Student: How does a binder grip a surface of small, nonpolar side chains with charges at its edges? That is the problem at this site on a MarR family transcriptional regulator from Atopobiaceae.

The target is: MRQRDSPFVSSEVTTMEQEGRSLEDMHMLLYRAYHAQTNYLRPRMAQLGLGPGQPKLLAYLAVHGISTQHEMAAFFEVDDAAISRMLDLLRQAGLVRTTRGQDRRTKTVELTATGHGALAAWDSVCDNVQDVMLAGLSAEERATLAALLERVHENLATASAPAAPSHPAAPSHLATAPHGNPQGGAR

The starting 65-residue minibinder is: MSEKAEKLLEELKEIAEELHKNGLSVRTIMAIIFILVQQKVPPEDKEDVWKELMKLFKKFKEEEQ

Predicted structure:
């Protein structure tokens, strides 16, 4: 007894396949929209002296304050070496400062004043891209789009989670890097 | 901070104040000024210059309330 072959379910699948180029293009529409946003943001991110993935680290520190590298590695679900390399780039750029803690394995990290400035400037860029990409959409259309994107995200996250949330630390609503990284796609 | 950085800081404050008087949001002003700091201020002075500018932006935010 297969419910997947019911006339109602089969009819919906057939309709979607008859419009298949449109529905088959749904993932390409999402990809192209994300890619367009990334291409818009990339030069503006570079103008601020920020590289891919860096805005999300700055945003984390703005929300959580002084943090350890271990806490950040756990939050972003990457190994300590990856976080250390990313934070070194931010430190070299003057956006964070690190201090080795009493435990020699523990480094604390905090935003510098320049780092706070970089994040604020990035937030302004993100506000701008929202205005550009949503131009001509009514408030109702914007609310609907947001709700639909949230549902798409939930469907994919649920389908990918064998025993726990599949996406590490679903990106906070704070700014993230857009380039090549889904966490950077928003803002 | 260097004499060049002090002169730049004064110029940046004047720009920020003019933009604020003309109704730009503090967030927009901070973005514009940040780009100028990154482009014009020597690396060794950027943190000190930005610290002083943050005092001005805090004042602007208080005035918007």
């Amino acid at each position: 007894m297969r419910q997947r072959d019911s006339p109602f379910v089969s009819s919906e699948v057939t309709t979607m396949e008859q419009e298949g180029r449109s529905l088959e293009d749904m993932h390409m529409l999402l990809y192209r929209a994300y890619h367009a946003q990334t291409n818009y943001l990339r030069p503006r991110m570079a103008q601020l002296g920020l590289g891919p993935g860096q805005p999300k680290l700055l945003a984390y520190l703005a929300v959580h304050g002084i943090s350890t590298q271990h806490e950040m590695a756990a939050f972003f679900e990457v190994d300590d070496a990856a976080i250390s390399r990313m934070l070194d780039l931010l430190r070299q750029a003057g956006l964070v400062r690190t201090t080795r803690g009493q435990d020699r394995r523990t480094k604390t990290v905090e935003l510098t004043a320049t780092g706070h400035g970089a994040l604020a400037a990035w937030d302004s860029v993100c506000d701008n891209v929202q205005d550009v990409m949503l131009a001509g959409l009514s408030a109702e259309e914007r609310a609907t789009l947001a709700a639909l994107l949230e549902r798409v995200h939930e469907n994919l996250a649920t389908a990918s989670a064998p025993a726990a949330p599949s996406h590490p630390a679903a990106p906070s609503h704070l700014a993230t890097a857009p380039h090549g990284n889904p966490q950077g796609g928003a803002r | 901070m260097s004499e060049k950085a002090e002169k730049l800081l004064e110029e940046l404050k004047e720009i920020a104040e003019e933009l604020h008087k003309n109704g730009l949001s503090v967030r927009t002003i901070m973005a514009i000024i940040f780009i100028l700091v990154q482009q014009k201020v020597p690396p060794e002075d950027k943190e000190d210059v930005w610290k002083e500018l943050m005092k001005l932006f805090k004042k602007f935010k208080e005035e918007e309330q």

Tutor: All the structures and binding effects we discuss are computed predictions, not measurements.

Student: Does the binder gain or lose affinity with Arg27Gln + Glu47Thr?

Tutor: It is predicted to lose a great deal, with no reliable pose. Originally, Arg27 forms a salt bridge with target Asp127, and Glu47 with target Arg97. Neutral replacements can form neither, though this design cannot separate the two costs.

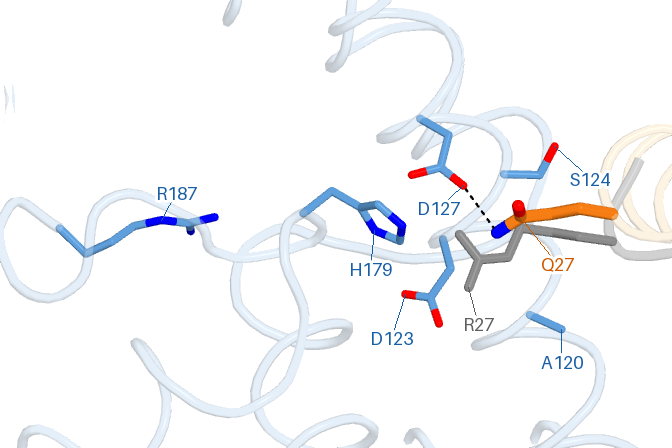
Arg27Gln near target Asp123, Ser124 and Asp127, with the old side chain gray, the new orange and target residues blue. In every panel, a dashed line is a polar contact in that particular model; a bond that most other predictions lack is treated as absent in the text.

Student: Is Phe34Tyr + Ile35Glu better, worse or equivalent?

Tutor: About equivalent in the prediction, so the start remains the current lead. Tyr34 keeps the ring's packing and adds a hydrogen bond to target Leu48's backbone. Glu35 still meets Leu48 but loses isoleucine's contact with target Gln47. A gain and a loss may cancel.

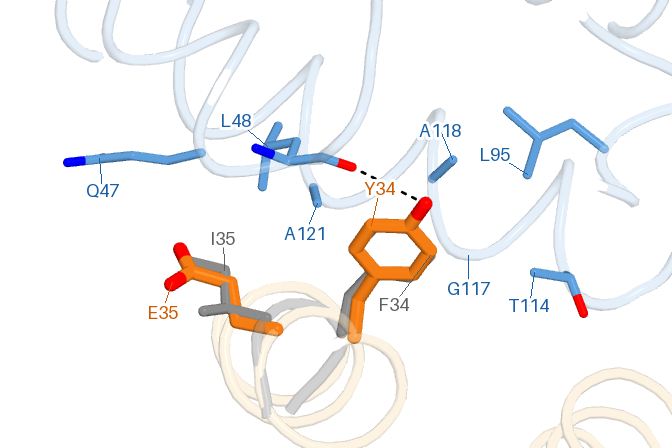
Phe34Tyr + Ile35Glu near target Gln47, Leu48 and Gly117.

Student: What is Ala31Phe + Ile35His likely to do to binding?

Tutor: It is expected to diminish it sharply. Ala31 sits against target Ala121, perhaps leaving no room for a ring, while histidine puts a polar group beside target Leu48. No convincing complex emerges to check either idea.

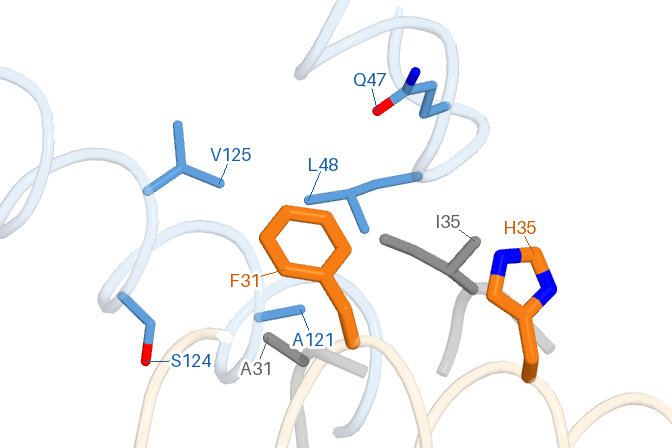
Ala31Phe + Ile35His near target Gln47, Leu48 and Ala121.

Student: How does Phe34Tyr alone change affinity?

Tutor: It raises predicted affinity, and this becomes the current lead. Either ring lies against target Leu48, Gly117, Ala118 and Ala121. The earlier hydrogen bond is absent from this model, so contacts don't explain the gain. The result does suggest that Ile35Glu offsets tyrosine's benefit.

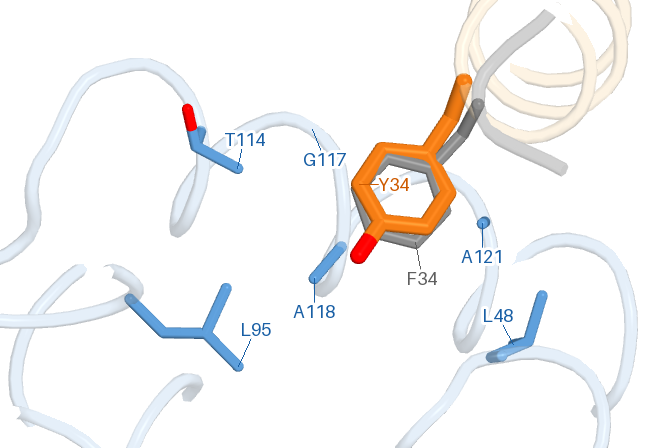
Phe34Tyr near target Leu48, Gly117, Ala118 and Ala121.

Student: Is Arg27Ile + Glu47Asp expected to increase affinity?

Tutor: No, a large decrease is expected, and the binder's placement is uncertain. Isoleucine cannot pair with target Asp127. Aspartate keeps its charge but has less reach toward target Arg97, so both changes may contribute.

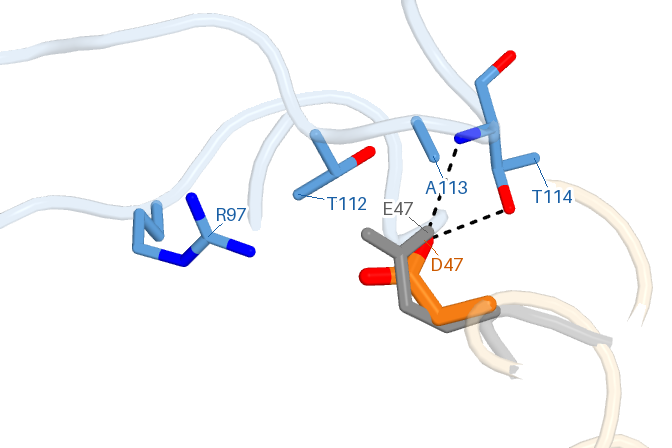
Glu47Asp near target Arg97 and Thr114.

Student: Does Glu47Leu + Trp50Lys gain or lose affinity?

Tutor: It loses heavily in the model, without settling into a pose. Leucine cannot reproduce Glu47's salt bridge or its hydrogen bonds to target Ala113 and Thr114. Trp50 covers those same residues and target Gly117, a surface that probably suits a flat ring better than a charged, flexible chain.

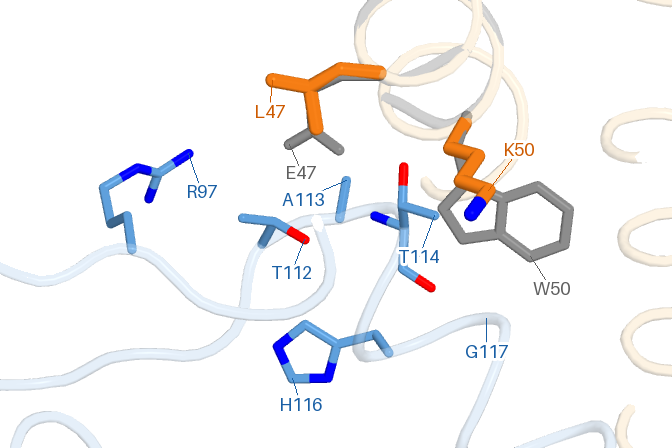
Glu47Leu + Trp50Lys laid onto the earlier design's pose, near target Arg97, Ala113, Thr114 and Gly117.

Student: How would you rate Arg27His + Gln38Leu?

Tutor: A worse binder, by prediction, with no dependable structure of the complex. Histidine is shorter than arginine and mostly neutral, so it probably forfeits the bridge to target Asp127. Gln38 only grazes target Thr114, but its replacement could matter too.

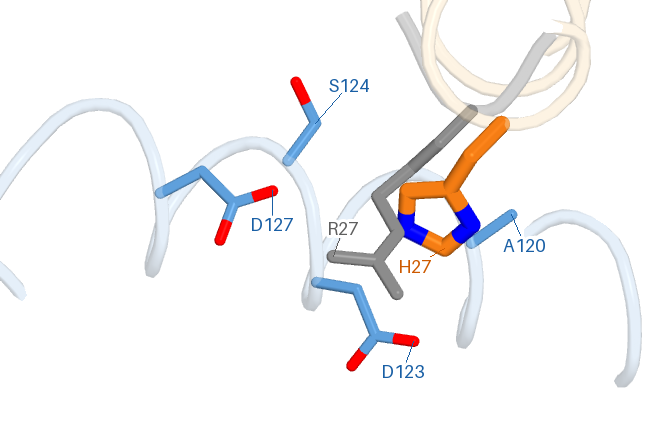
Arg27His near target Asp123, Ser124 and Asp127.

Student: What should Pro43Gln + Lys51Glu do to binding?

Tutor: It is predicted to enhance it greatly, and both changes join the current lead. Lys51 rests on target Ala113 but holds a positive charge near target Arg97. Glu51 touches both lightly, plausibly replacing repulsion with attraction. Gln43 brushes target Ala93, where proline has no lasting contact, and binder Arg27 shifts from target Ser124 to Ala120. Neither change can take sole credit.

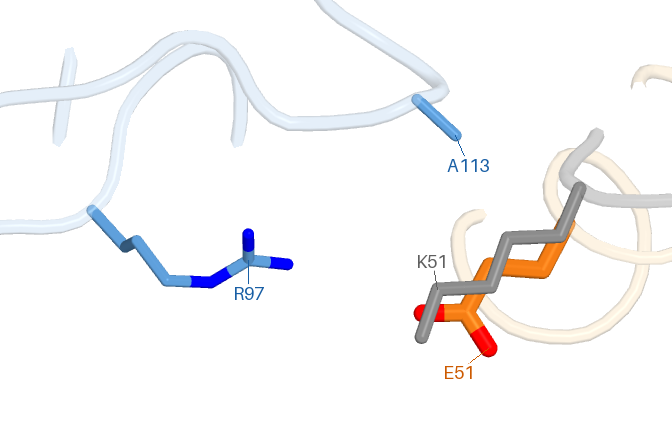
Lys51Glu near target Arg97 and Ala113.

Student: How does Asn22Lys + Lys46Arg affect affinity?

Tutor: Computed affinity rises, making this the current lead. Position 22 makes no consistent contact either way, and Arg46, like lysine, merely skims target Thr114. Binder Gln43 gains a hydrogen bond to target Gln92's backbone, so the benefit may be indirect.

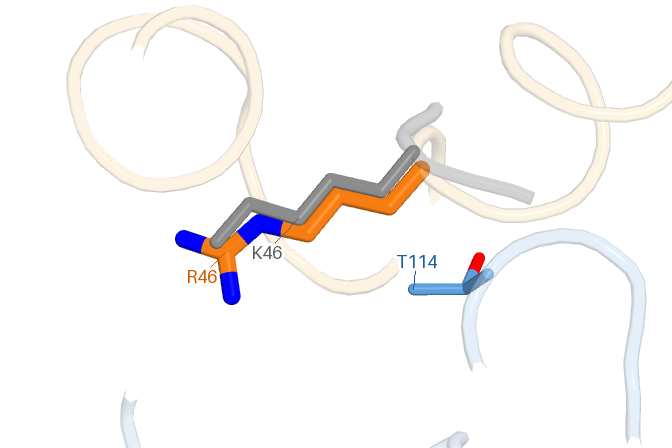
Lys46Arg near target Thr114.

Student: Should Gln38Met increase affinity?

Tutor: No, a steep drop is expected. Glutamine lightly touches target Leu48 and Thr114, and methionine keeps only the former. Binder Arg27 leaves target Ala120, while binder Trp50 gains a hydrogen bond to target Ala113's backbone. These small shifts don't account for so large a loss.

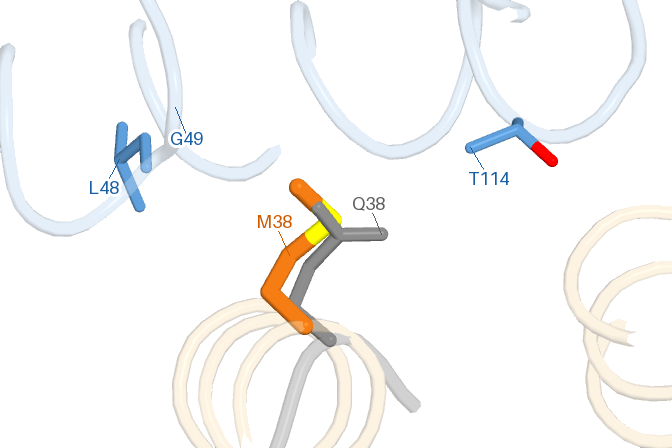
Gln38Met near target Leu48, Gly49 and Thr114.

Student: Is Ile35Ala + Gln38Met a gain or a loss?

Tutor: A large predicted loss, with no trustworthy binding arrangement. Alanine probably gives up Ile35's slight contact with target Leu48, but Gln38Met is already costly alone, so alanine's share is unclear.

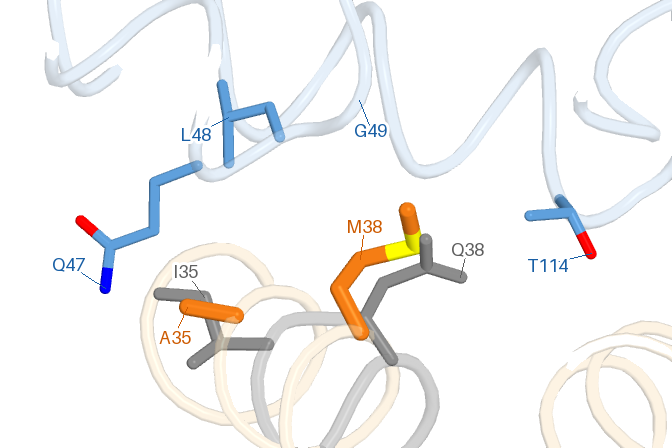
Ile35Ala + Gln38Met near target Gln47, Leu48 and Thr114.

Student: Evaluate Arg27Lys + Glu47Asp: better, worse or equivalent?

Tutor: Far worse as modelled, although both salt bridges survive. Lys27 lies against target Ser124 instead of Ala120 and Asp123. Asp47 loses the packing with target Thr112 and the hydrogen bond to target Ala113's backbone. Binder Tyr34 also loses the hydrogen bond to target Leu48 that it makes in the current lead. Length and shape seem to matter alongside charge.

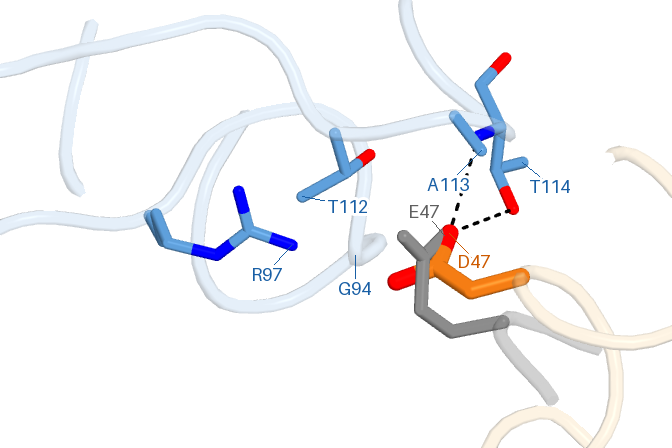
Glu47Asp near target Arg97, Thr112, Ala113 and Thr114.

Student: What is the likely effect of Glu47Tyr?

Tutor: Much weaker predicted binding, and no clear pose. This change isolates position 47. A bulky, neutral ring presumably cannot replace a carboxylate that pairs with target Arg97 while accepting hydrogen bonds from target Ala113 and Thr114.

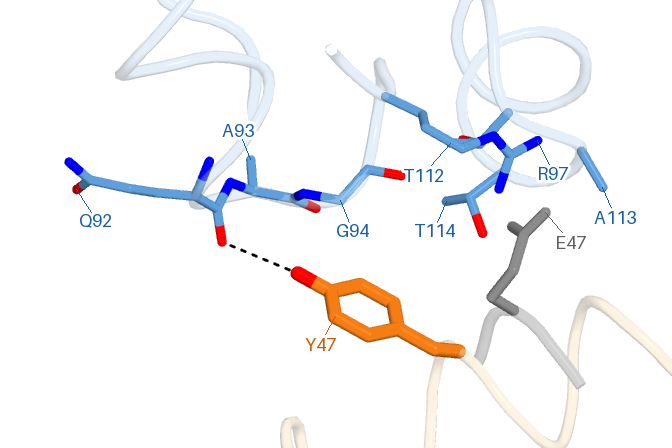
Glu47Tyr near target Arg97, Ala113 and Thr114.

Student: How does Gln38His + Glu47Asn change affinity?

Tutor: It lowers computed affinity substantially. Asn47 keeps the hydrogen bonds but loses the bridge to target Arg97 and the packing against target Thr112 and Ala113. His38 brushes target Gln47, Leu48 and Gly49, leaving Thr114, and binder Arg27 loses target Ala120. Hydrogen bonds alone may be insufficient at 47, though His38 could share the blame.

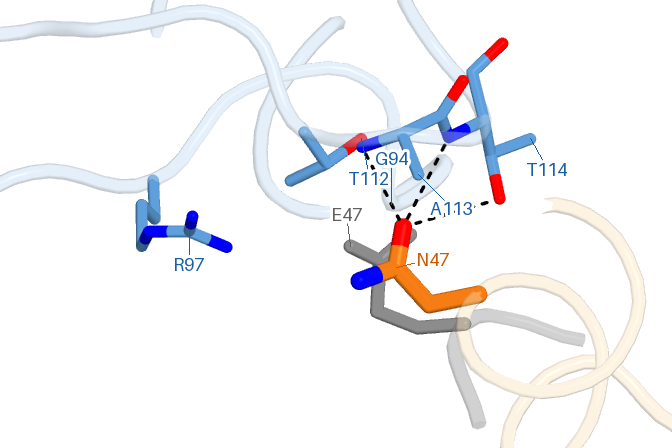
Glu47Asn near target Arg97, Thr112, Ala113 and Thr114.

Student: Is an increase expected from Glu47Ser?

Tutor: No, a large decrease is expected, and the model cannot place the binder reliably. Serine is uncharged and probably too short to span target Arg97 and Thr114. With a small residue also faring badly here, crowding cannot be the whole explanation.

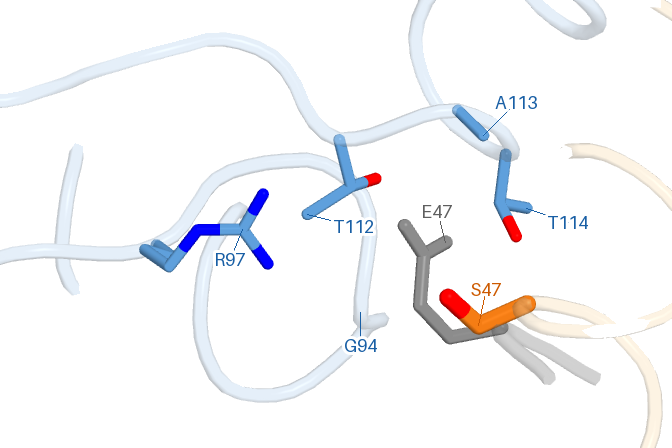
Glu47Ser near target Arg97 and Thr114.

Student: Does Tyr34Trp + Glu47Leu gain or lose affinity?

Tutor: It is predicted to lose markedly, leaving the pose unresolved. Leucine removes Glu47's polar interactions, which may be explanation enough. Tryptophan lacks the hydroxyl available to bond with target Leu48's backbone, but its own effect is unknown.

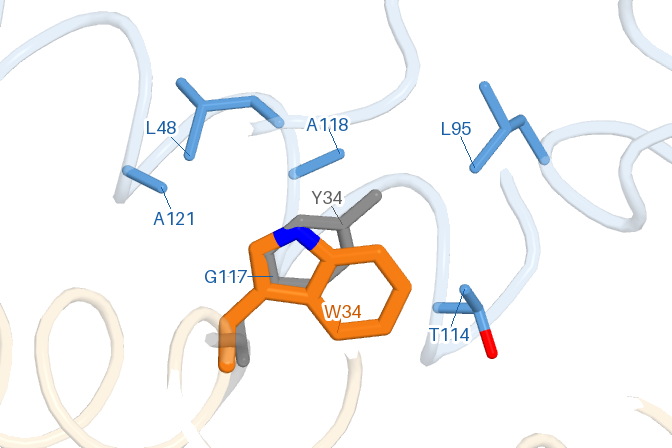
Tyr34Trp near target Leu48, Gly117, Ala118 and Ala121.

Student: Which design is best overall?

Tutor: The one carrying Asn22Lys + Phe34Tyr + Pro43Gln + Lys46Arg + Lys51Glu. It is predicted to bind far better than the start, with a confidently modelled interface.

Its sequence is: MSEKAEKLLEELKEIAEELHKKGLSVRTIMAIIYILVQQKVPQEDREDVWEELMKLFKKFKEEEQ

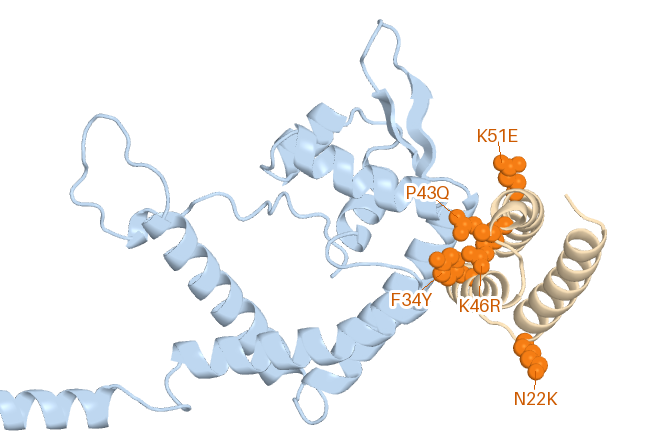
The final complex, with the target pale blue, the binder pale orange and side chains differing from the start as orange spheres.

Student: So what does this target want from a binder?

Tutor: The predictions favor a nonpolar center between two long, charged side chains. Binder Glu47 pairs with target Arg97 and hydrogen-bonds to Ala113 and Thr114, while binder Arg27 pairs with target Asp127. The evidence is firmer for Glu47, since Arg27 is never changed alone. Between them, binder Tyr34 and Trp50 lay rings around target Gly117, with the tyrosine also bonding to target Leu48's backbone. Binder Met30 and the small Ala31 meet target Ala120 and Ala121.

At the binder's rim, the predictions favor keeping Gln38 and adopting Gln43 with Glu51. They also favor Lys22 with Arg46, although neither makes much contact. They disfavor shortening or neutralizing the two charged anchors and, more tentatively, bulk at binder position 31, an acid at 35 or a positive charge beside target Arg97.